# Editing a minibinder against a Dothideomycetes peptidylprolyl isomerase

The target, a peptidylprolyl isomerase from Dothideomycetes (possibly one domain of it): MGVEKQTINPGNGADKPKKGDDVTMEYTGYLFDSSAKDNKGKKFDSSVGRADFITKIGLGRVIKGWDEGILGNASQEGMSLGEKATLTISSDYGYGSRGFPGHIPPNSSLVFDVELKAINGKTA

The starting minibinder, 88 residues long: SMEEAVNELKKHFNIMAKVYLLKKIKEAIKTGKVVKDKINGKEVEVEIDDKEKKIVKVRIEDENGKISYVYLQYKIEGDDVELKPVKR

Computed backbone of the complex, before any changes:
């Protein structure tokens, strides 16, 4: 379980973020729903049409599925600059048994479409 | 309610940033100290505003220097903190 990354469009393969880097992400997040197309249930958040999301990665500032999906782990490679991917994230790598009031129910699995647009200000 | 408190922060942050900010709000309430961080490009300062009324204040400064304040009433429930918006 945890996080599973499926690449939609490859990045440049050369520039990969490291723990503590500032990453700039475009994303759309859905509740996982096996009865929905591509397991994409209710959309709960998106940066599309808004400013891109900037965060330090690998430091627990975002959910664990993002930290490990973007940086990679023992089971899969991380993202490279310009990559578009889908992250499928189990609830323990997401918002857990608490969820997030009004938006994400307890024990929710998540599906995110993400794009790594910049690493420390460097764009593809 | 917590849902209402989250909605007050919606104007300033996406959901993922709000979750991190809630950790900082809890830290300020439990320690009594001013907590400062930079979250999604914005400078954030959290401190207790009124200890008797149990009000915490979140100061948010955007990239242009515009300052916004969010006031939340808190309630300590064991190890957790509940938040709700303050009507003013």
């Amino acid at each position: 379980m945890g996080v599973e990354k499926q690449t939609i469009n490859p990045g440049n393969g050369a520039d990969k973020p490291k723990k503590g880097d500032d990453v700039t992400m475009e994303y759309t997040g859905y509740l996982f729903d096996s009865s929905a197309k591509d397991n994409k249930g209710k959309k709960f958040d998106s940066s599309v049409g808004r400013a891109d999301f900037i965060t330090k990665i690998g430091l627990g500032r975002v959910i664990k599925g993002w930290d490990e999906g973007i940086l990679g782990n023992a089971s899969q490679e991380g993202m490279s600059l310009g990559e578009k991917a889908t992250l499928t994230i189990s609830s323990d790598y997401g918002y857990g048994s608490r969820g997030f009031p009004g938006h994400i129910p307890p024990n929710s699995s998540l599906v995110f479409d993400v794009e790594l647009k910049a690493i420390n200000g460097k764009t593809a | 309610s917590m849902e209402e408190a989250v909605n007050e922060l919606k104007k300033h942050f996406n959901i993922m940033a709000k979750v991190y900010l809630l950790k900082k709000i809890k830290e300020a309430i439990k320690t009594g100290k001013v907590v400062k961080d930079k979250i999604n490009g914005k400078e954030v300062e959290v401190e207790i505003d009124d200890k008797e009324k149990k009000i915490v204040k979140v100061r948010i400064e955007d990239e242009n220097g515009k300052i916004s304040y969010v006031y939340l009433q808190y309630k300590i429930e064991g190890d957790d903190v509940e938040l709700k918006p303050v009507k003013r």

The target's site is a hydrophobic pocket lined by Tyr27, Phe53, Val62, Ile63, Trp66, Tyr95 and Phe112. Around it lie Asp45, Arg50, Arg61 and a loop running from Arg98 to Ile104. The binder sets the start of helix 2 into the pocket and lays helix 1 against that loop. All structures and binding effects described here are computed, not measured.

## The pocket and its surroundings

The first variant changes methionine 16 to isoleucine in helix 2 and asparagine 40 to aspartate in a loop. The pair is predicted to be harmless but no real gain, so the starting design remains the current lead. Branched Ile16 keeps methionine's pocket contacts, adds the target's Tyr27 and Ile63, and forms a backbone hydrogen bond to Asp45. Asp40, like asparagine, rests on target Phe53 and bonds to the backbone of Ile54.

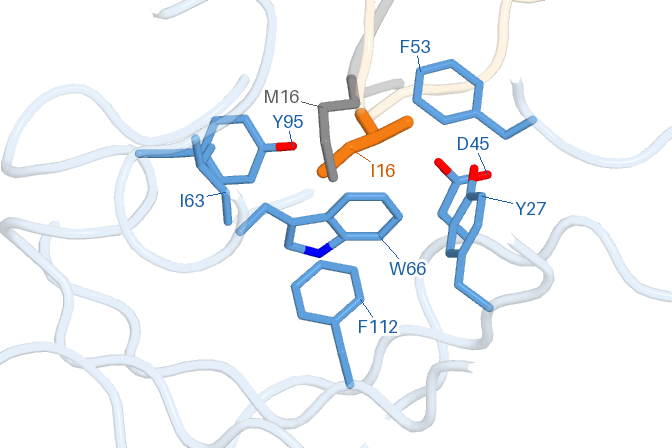
Methionine 16 to isoleucine, with the old side chain gray, the new one orange, and target residues including Tyr27, Phe53 and Trp66 blue. Here and below, any dashes link polar atoms that lie close in one sampled model; a bond that most other predictions lack is treated as absent in the text.

Next come valine 6 to isoleucine, leucine 22 to phenylalanine, aspartate 80 to asparagine and valine 81 to isoleucine. The modelled interface improves, and all four are carried forward. In helix 1, the larger Ile6 reaches target Pro101 as well as Phe100, while Phe22 in helix 2 now meets Phe100 with an aromatic ring. In strand 5, position 80 gives up its salt bridge to target Arg98, and position 81 still has no lasting contact. Better coverage of the target's loop is a plausible cause, though no edit is isolated.

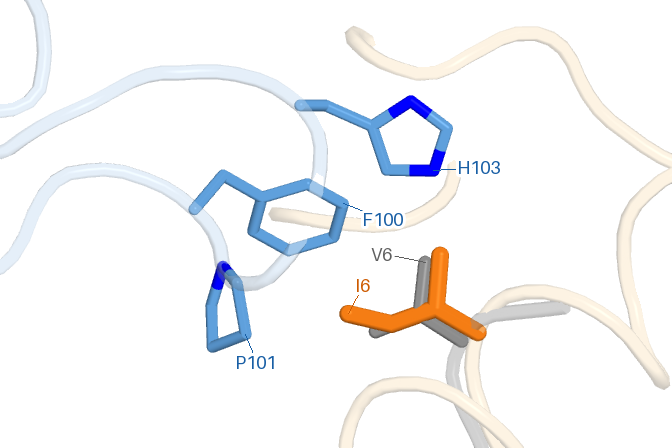
Valine 6 to isoleucine beside target Phe100, Pro101 and His103.

Changing lysine 36 to isoleucine and glycine 41 to glutamate is predicted to impair binding, and neither edit is kept. Position 36 in strand 1 makes no stable contact either way. Glu41 reaches target Ile54, but binder Met16 loses a backbone hydrogen bond to target Asp45 that it has in the current lead. The binder's loop may need glycine's flexibility.

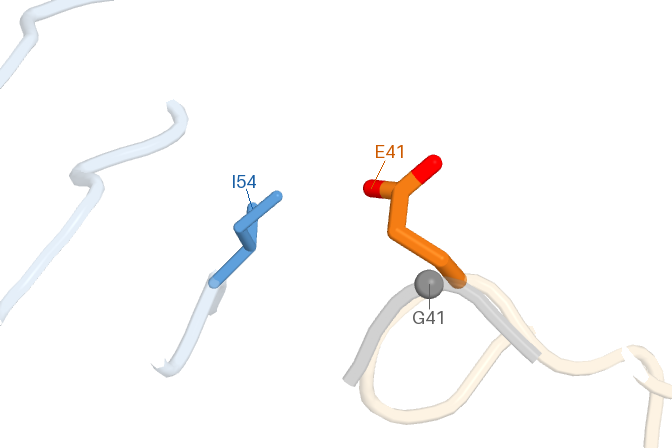
Glycine 41 to glutamate next to target Ile54.

On its own, methionine 16 to valine is predicted to be harmful, so methionine stays. Valine retains most pocket contacts and gains the target's Tyr27, but loses Ile63. The shorter side chain probably fills the cavity less completely.

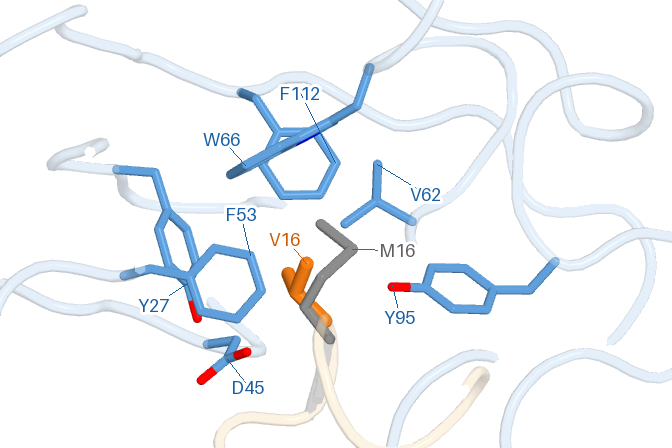
Methionine 16 to valine among target Tyr27, Phe53, Val62 and Trp66.

With methionine 16 to isoleucine and tyrosine 20 to glutamine, the modelled interface deteriorates sharply, and the variant is dropped. Here Ile16 gains target Tyr27 but lacks the Ile63 contact and the Asp45 bond. Gln20, a turn further along helix 2, still lies against target Arg61. Because isoleucine is tolerated in the first variant, suspicion falls on removing the flat ring beside that arginine, although the backgrounds differ.

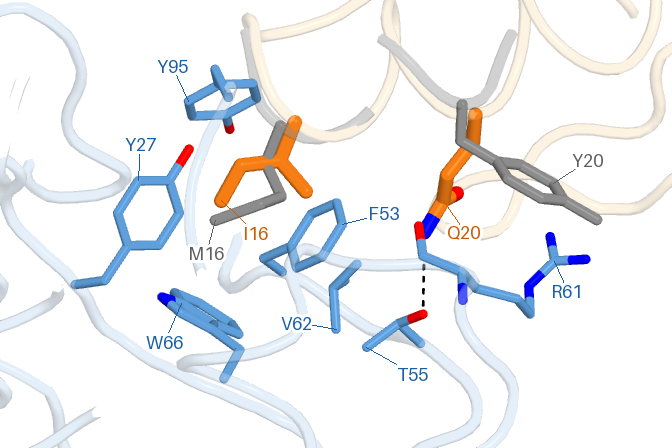
Methionine 16 to isoleucine and tyrosine 20 to glutamine, with target Phe53, Arg61 and Trp66.

Pairing methionine 16 to isoleucine with lysine 18 to leucine is predicted to improve binding greatly, and this becomes the current lead. Ile16 trades target Phe112 for Tyr27 while keeping Ile63 and the Asp45 bond. Leu18 meets target Phe100 as lysine does, but without a charge, which probably suits that nonpolar ring. Binder Asn14 also gains a hydrogen bond to target Arg50, and binder Lys10 reaches target His103. The benefit may come from leucine or from the combination.

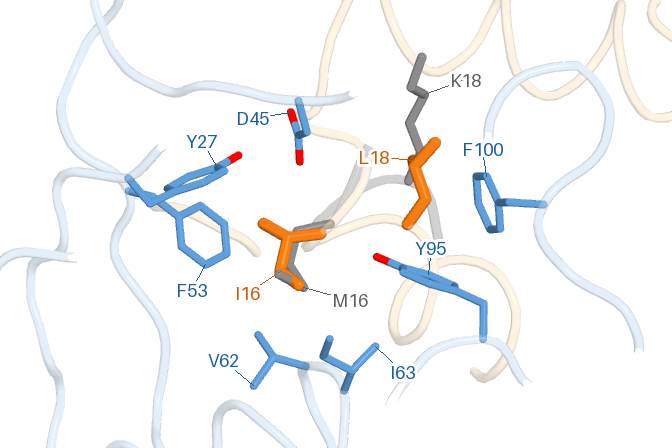
Methionine 16 to isoleucine and lysine 18 to leucine, with target Tyr27, Ile63 and Phe100.

## The start of helix 2 and the flanking strands

One variant combines asparagine 14 to tyrosine, isoleucine 15 to lysine, isoleucine 16 to lysine and aspartate 37 to tyrosine. It is predicted to be severely damaging and is discarded. No reliable bound arrangement emerges, so its contacts cannot be read. In the current lead, Ile15 touches target Phe44 and Phe100 while Ile16 occupies the pocket. Burying lysines in those places would probably be costly.

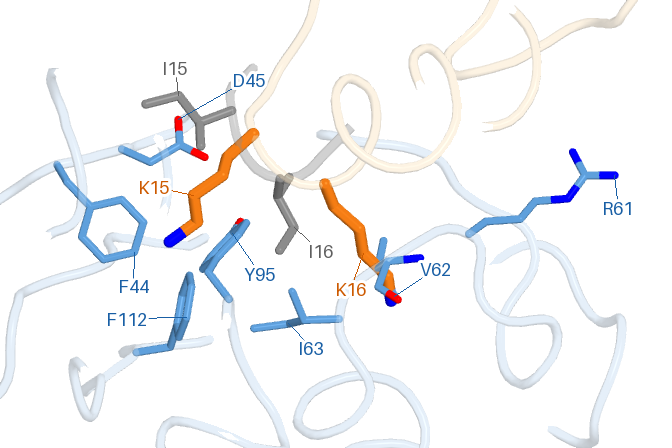
Isoleucines 15 and 16 to lysine, overlaid on the current lead's pose near target Phe44, Asp45 and Ile63.

Isoleucine 16 to tyrosine with isoleucine 81 to glutamate is predicted to be very harmful, and the current lead stands. Tyr16 loses the target's Tyr27, reaches Tyr95 and Phe112, and hydrogen-bonds to Trp66. Glu81 loses a faint contact with target Arg98. The contacts do not readily explain so large a drop, though a bulky ring with a hydroxyl may strain the fit.

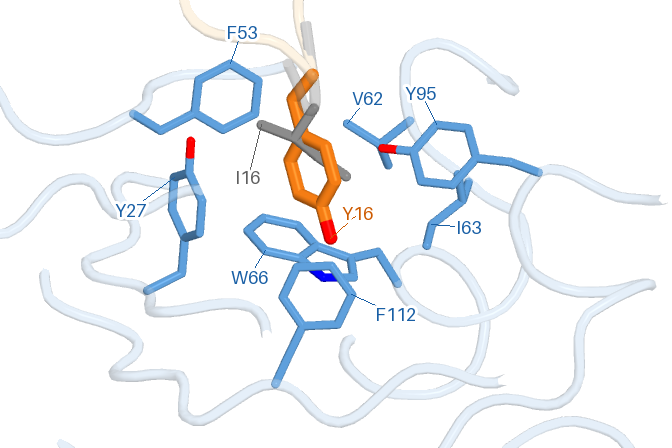
Isoleucine 16 to tyrosine among target Trp66, Tyr95 and Phe112.

The modelled interface deteriorates with asparagine 14 to leucine and isoleucine 16 to alanine, so both are set aside. Leu14, in the loop before helix 2, spreads over the rim but cannot make asparagine's hydrogen bonds to target Tyr27 and Arg50. Ala16 no longer reaches the target's Val62, Ile63 or Trp66, probably leaving the pocket partly empty.

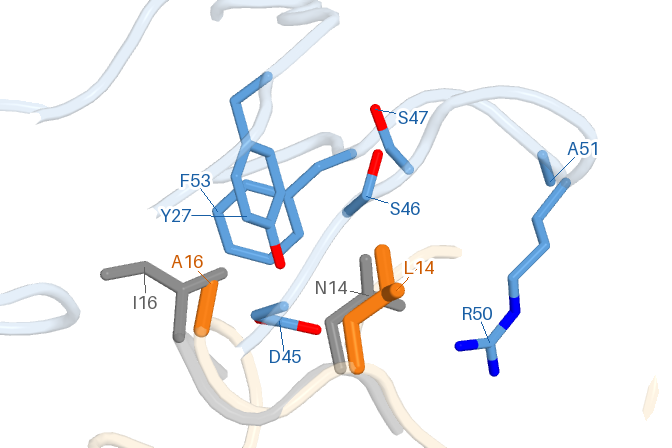
Asparagine 14 to leucine and isoleucine 16 to alanine, with target Tyr27, Arg50 and Phe53.

In strand 5, asparagine 80 to tryptophan is predicted to be tolerated, with no gain to carry forward. Asparagine both touches and hydrogen-bonds to target Arg98 in the current lead, whereas tryptophan only rests against it. The broad ring may compensate for the missing bond.

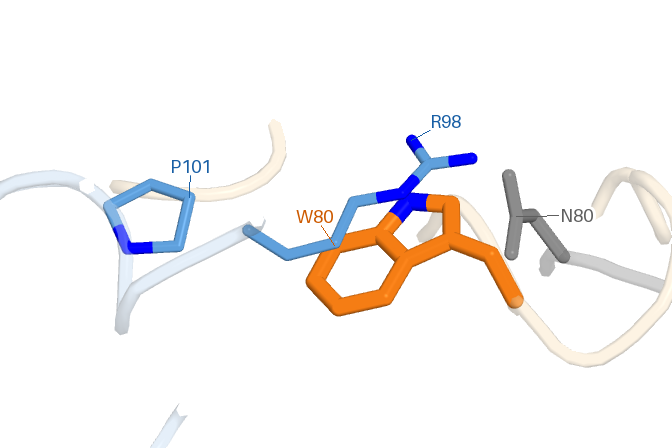
Asparagine 80 to tryptophan beside target Arg98 and Pro101.

## Helices 1 and 2 along the target's Phe100 loop

Together, methionine 2 to histidine, glutamate 3 to aspartate, isoleucine 16 to methionine and lysine 38 to histidine are predicted to impair binding, and none is kept. His2 and Asp3 only graze target Pro101, where their predecessors sit closely, and Asp3 also loosens from target Gly102. Met16 exchanges target Tyr27 for Phe112, and His38 gains a backbone hydrogen bond to target Arg61. Either the looser helix 1 or the pocket reversal could be responsible.

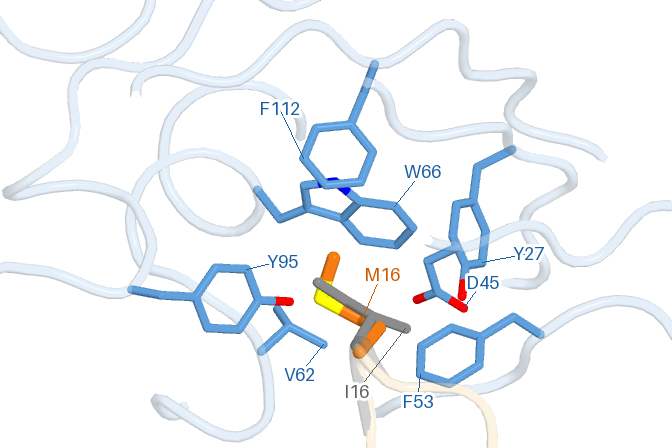
Isoleucine 16 to methionine among target Tyr27, Trp66 and Phe112.

Another variant carries lysine 10 to leucine, asparagine 14 to glutamine, isoleucine 15 to tyrosine and alanine 17 to valine. The modelled interface holds about level, so the current lead stays. Leu10 and Val17 preserve contacts with target His103 and Phe53, respectively. Gln14 loses asparagine's hydrogen bonds and leans on target Phe53. Tyr15 gives up the backbone bond to target Asp45, but bonds to His103 and reaches Ile104. The binder's Ile16 gains backbone bonds to target Ile63 and Tyr95, so gains and losses may cancel.

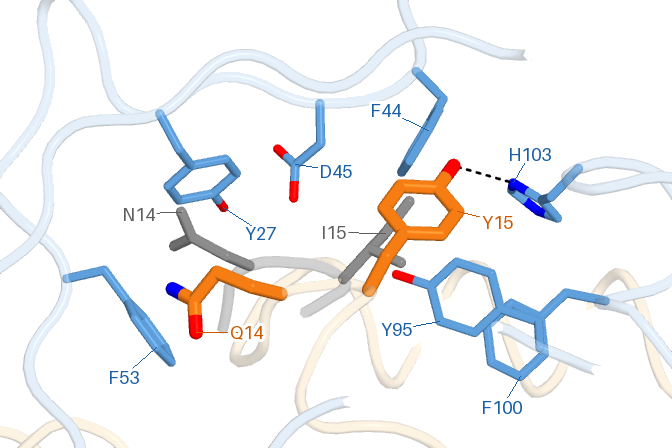
Isoleucine 15 to tyrosine and asparagine 14 to glutamine, with target Asp45, Phe53 and His103.

Combining methionine 2 to isoleucine, lysine 10 to glutamine, isoleucine 15 to tyrosine and lysine 38 to glutamate is predicted to be strongly damaging, and the set is dropped. Ile2 still meets target Pro101, although binder Ile6 no longer does. Gln10 leaves target His103 and makes a backbone bond to Arg50. Tyr15 bonds to target His103, and the Glu38 backbone to target Arg61. These modest shifts leave the size of the loss unexplained.

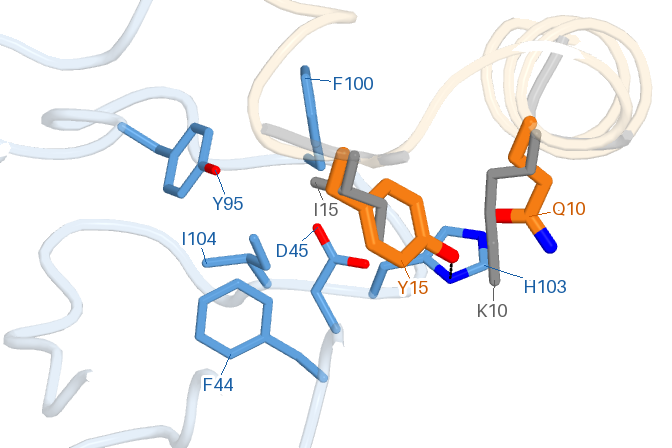
Isoleucine 15 to tyrosine and lysine 10 to glutamine, with target Phe44, Phe100 and His103.

Glutamate 3 to isoleucine plus asparagine 14 to histidine makes the modelled interface deteriorate badly, and neither is adopted. Ile3 keeps the contacts with target Pro101 and Gly102. His14 retains the bonds to target Tyr27 and Arg50 and adds one to the Ala51 backbone. However, binder Ile15 loses target Phe44, and binder Asn40 loses its bond to target Ile54. The larger residue at 14 may gain its contacts at the expense of others.

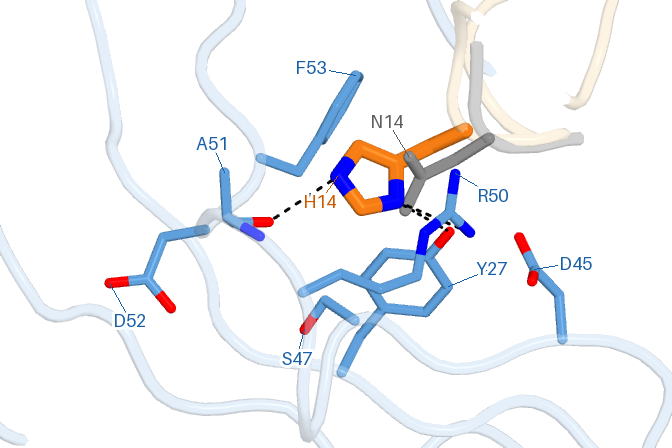
Asparagine 14 to histidine near target Tyr27, Arg50 and Ala51.

## The rim from the target's Phe44 to Arg61

The single edit alanine 17 to phenylalanine is predicted to be very harmful, so alanine stays. Both side chains touch target Phe53, but with the ring present, binder Ile16 loses target Ile63 and binder Asn40 loses target Phe53. The added bulk probably shifts how helix 2 sits in the pocket.

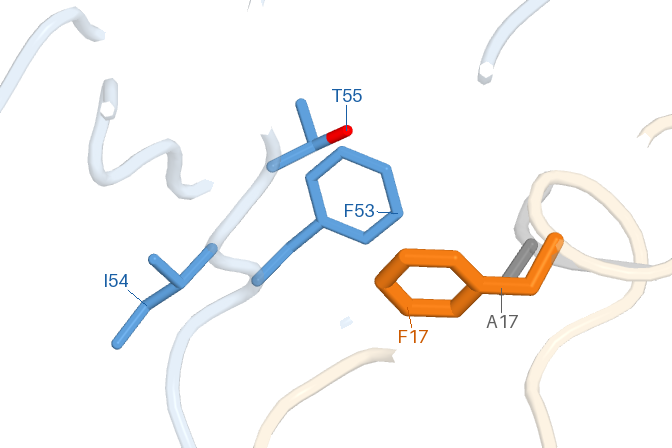
Alanine 17 to phenylalanine beside target Phe53, Ile54 and Thr55.

Changing isoleucine 15 to threonine is predicted to impair binding and is not carried forward. Threonine keeps the target's Phe44, Asp45 and Phe100 but misses His103. A smaller, more polar side chain seems to cover this largely aromatic patch less well.

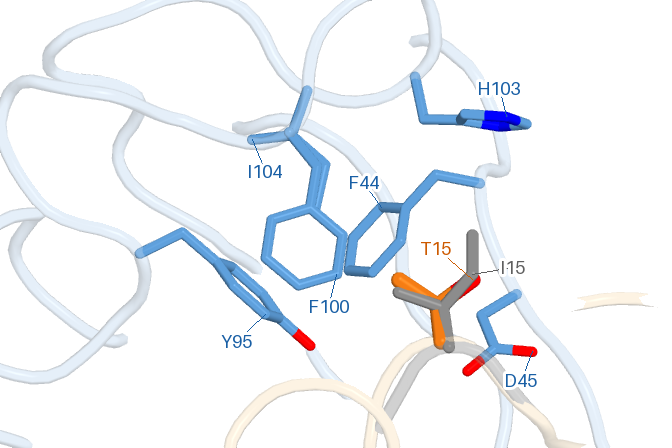
Isoleucine 15 to threonine with target Phe44, Phe100 and His103.

Asparagine 14 to methionine with aspartate 37 to tryptophan is predicted to be damaging, leaving the current lead in place. Met14 lies across the rim without the hydrogen bonds to target Tyr27 and Arg50. Trp37 in strand 1 forfeits the salt bridge to target Arg61 and finds no stable partner. Either polar loss could contribute.

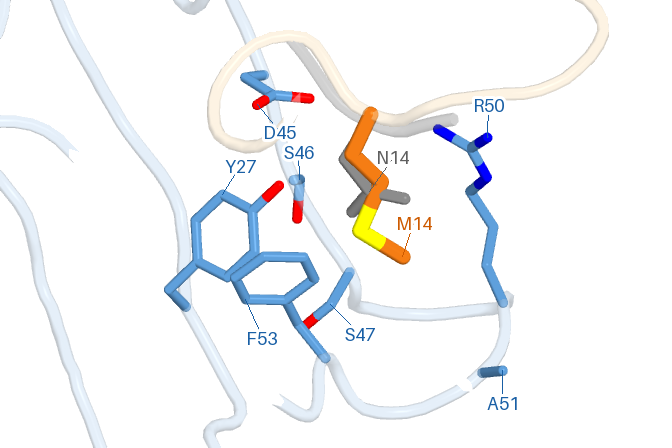
Asparagine 14 to methionine near target Tyr27, Ser47 and Arg50.

After methionine 2 to glutamate and asparagine 40 to aspartate, the modelled interface deteriorates steeply, and the variant is discarded. Glu2 still touches target Pro101, but brings a charge to a nonpolar ring. Asp40 stays on target Phe53 and loses the bond to the Ile54 backbone. Since Asp40 is tolerated in the first variant, where that bond survives, Glu2 or the changed context may be the cause.

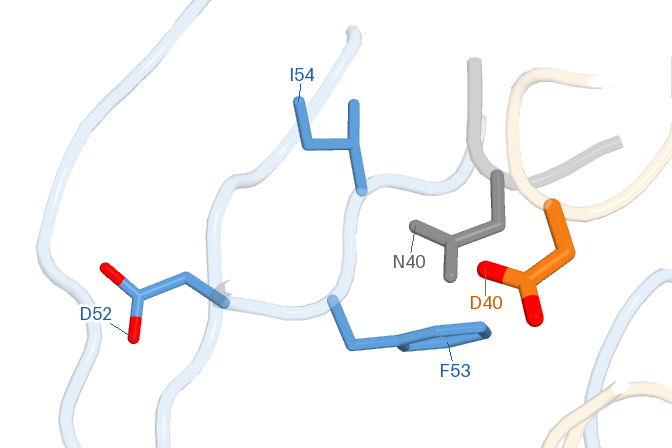
Asparagine 40 to aspartate beside target Asp52, Phe53 and Ile54.

Tyrosine 20 to histidine is predicted to be helpful and joins the current lead. His20 stays against target Arg61 and adds a hydrogen bond between their backbones. Binder Val19 gains contact with target Arg61 and Val62, while binder Asp37 loses its salt bridge. The smaller ring may let helix 2 settle closer while preserving a flat face that glutamine lacks.

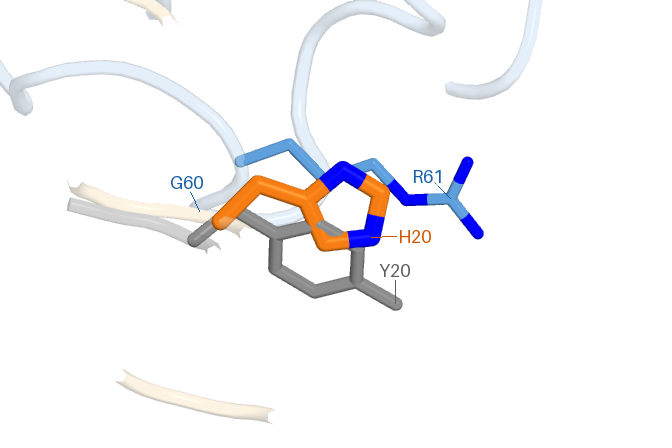
Tyrosine 20 to histidine beside target Gly60 and Arg61.

## The whole interface

This variant is the best design overall, and is predicted to bind far better than the start: SMEEAINELKKHFNIIALVHLFKKIKEAIKTGKVVKDKINGKEVEVEIDDKEKKIVKVRIEDENGKISYVYLQYKIEGDNIELKPVKR

It carries Ile6, Ile16, Leu18, His20, Phe22, Asn80 and Ile81.

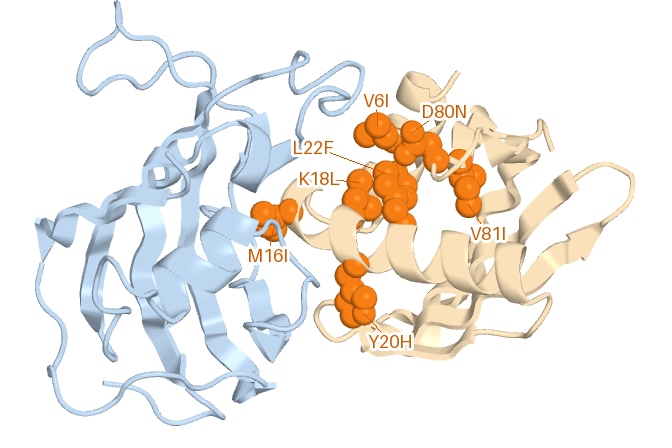
The final complex, with the target pale blue, the binder pale orange and the side chains that differ from the start as orange spheres.

The predictions favor a binder anchored by the start of helix 2. Position 16 suits a medium-sized hydrophobic residue, best seen as isoleucine alongside Leu18. Valine does worse than methionine there, and variants containing alanine, tyrosine or lysine all lose ground. Position 15 favors a largely nonpolar side chain long enough to reach target His103, and position 17 should stay small. Asparagine is the safest choice at 14, where it bonds to target Tyr27 and Arg50, and histidine is favored at 20 against target Arg61.

Around that anchor, the predictions favor nonpolar cover for the target's Phe100 and Pro101 from binder positions 2, 6, 18 and 22, though this evidence comes from combined edits. The salt bridges from binder Asp37 and Asp80 appear dispensable. The things to avoid are bulk at 17, a small polar residue at 15 and, probably, charge in the pocket or extra rim contacts that disturb the seating of helix 2.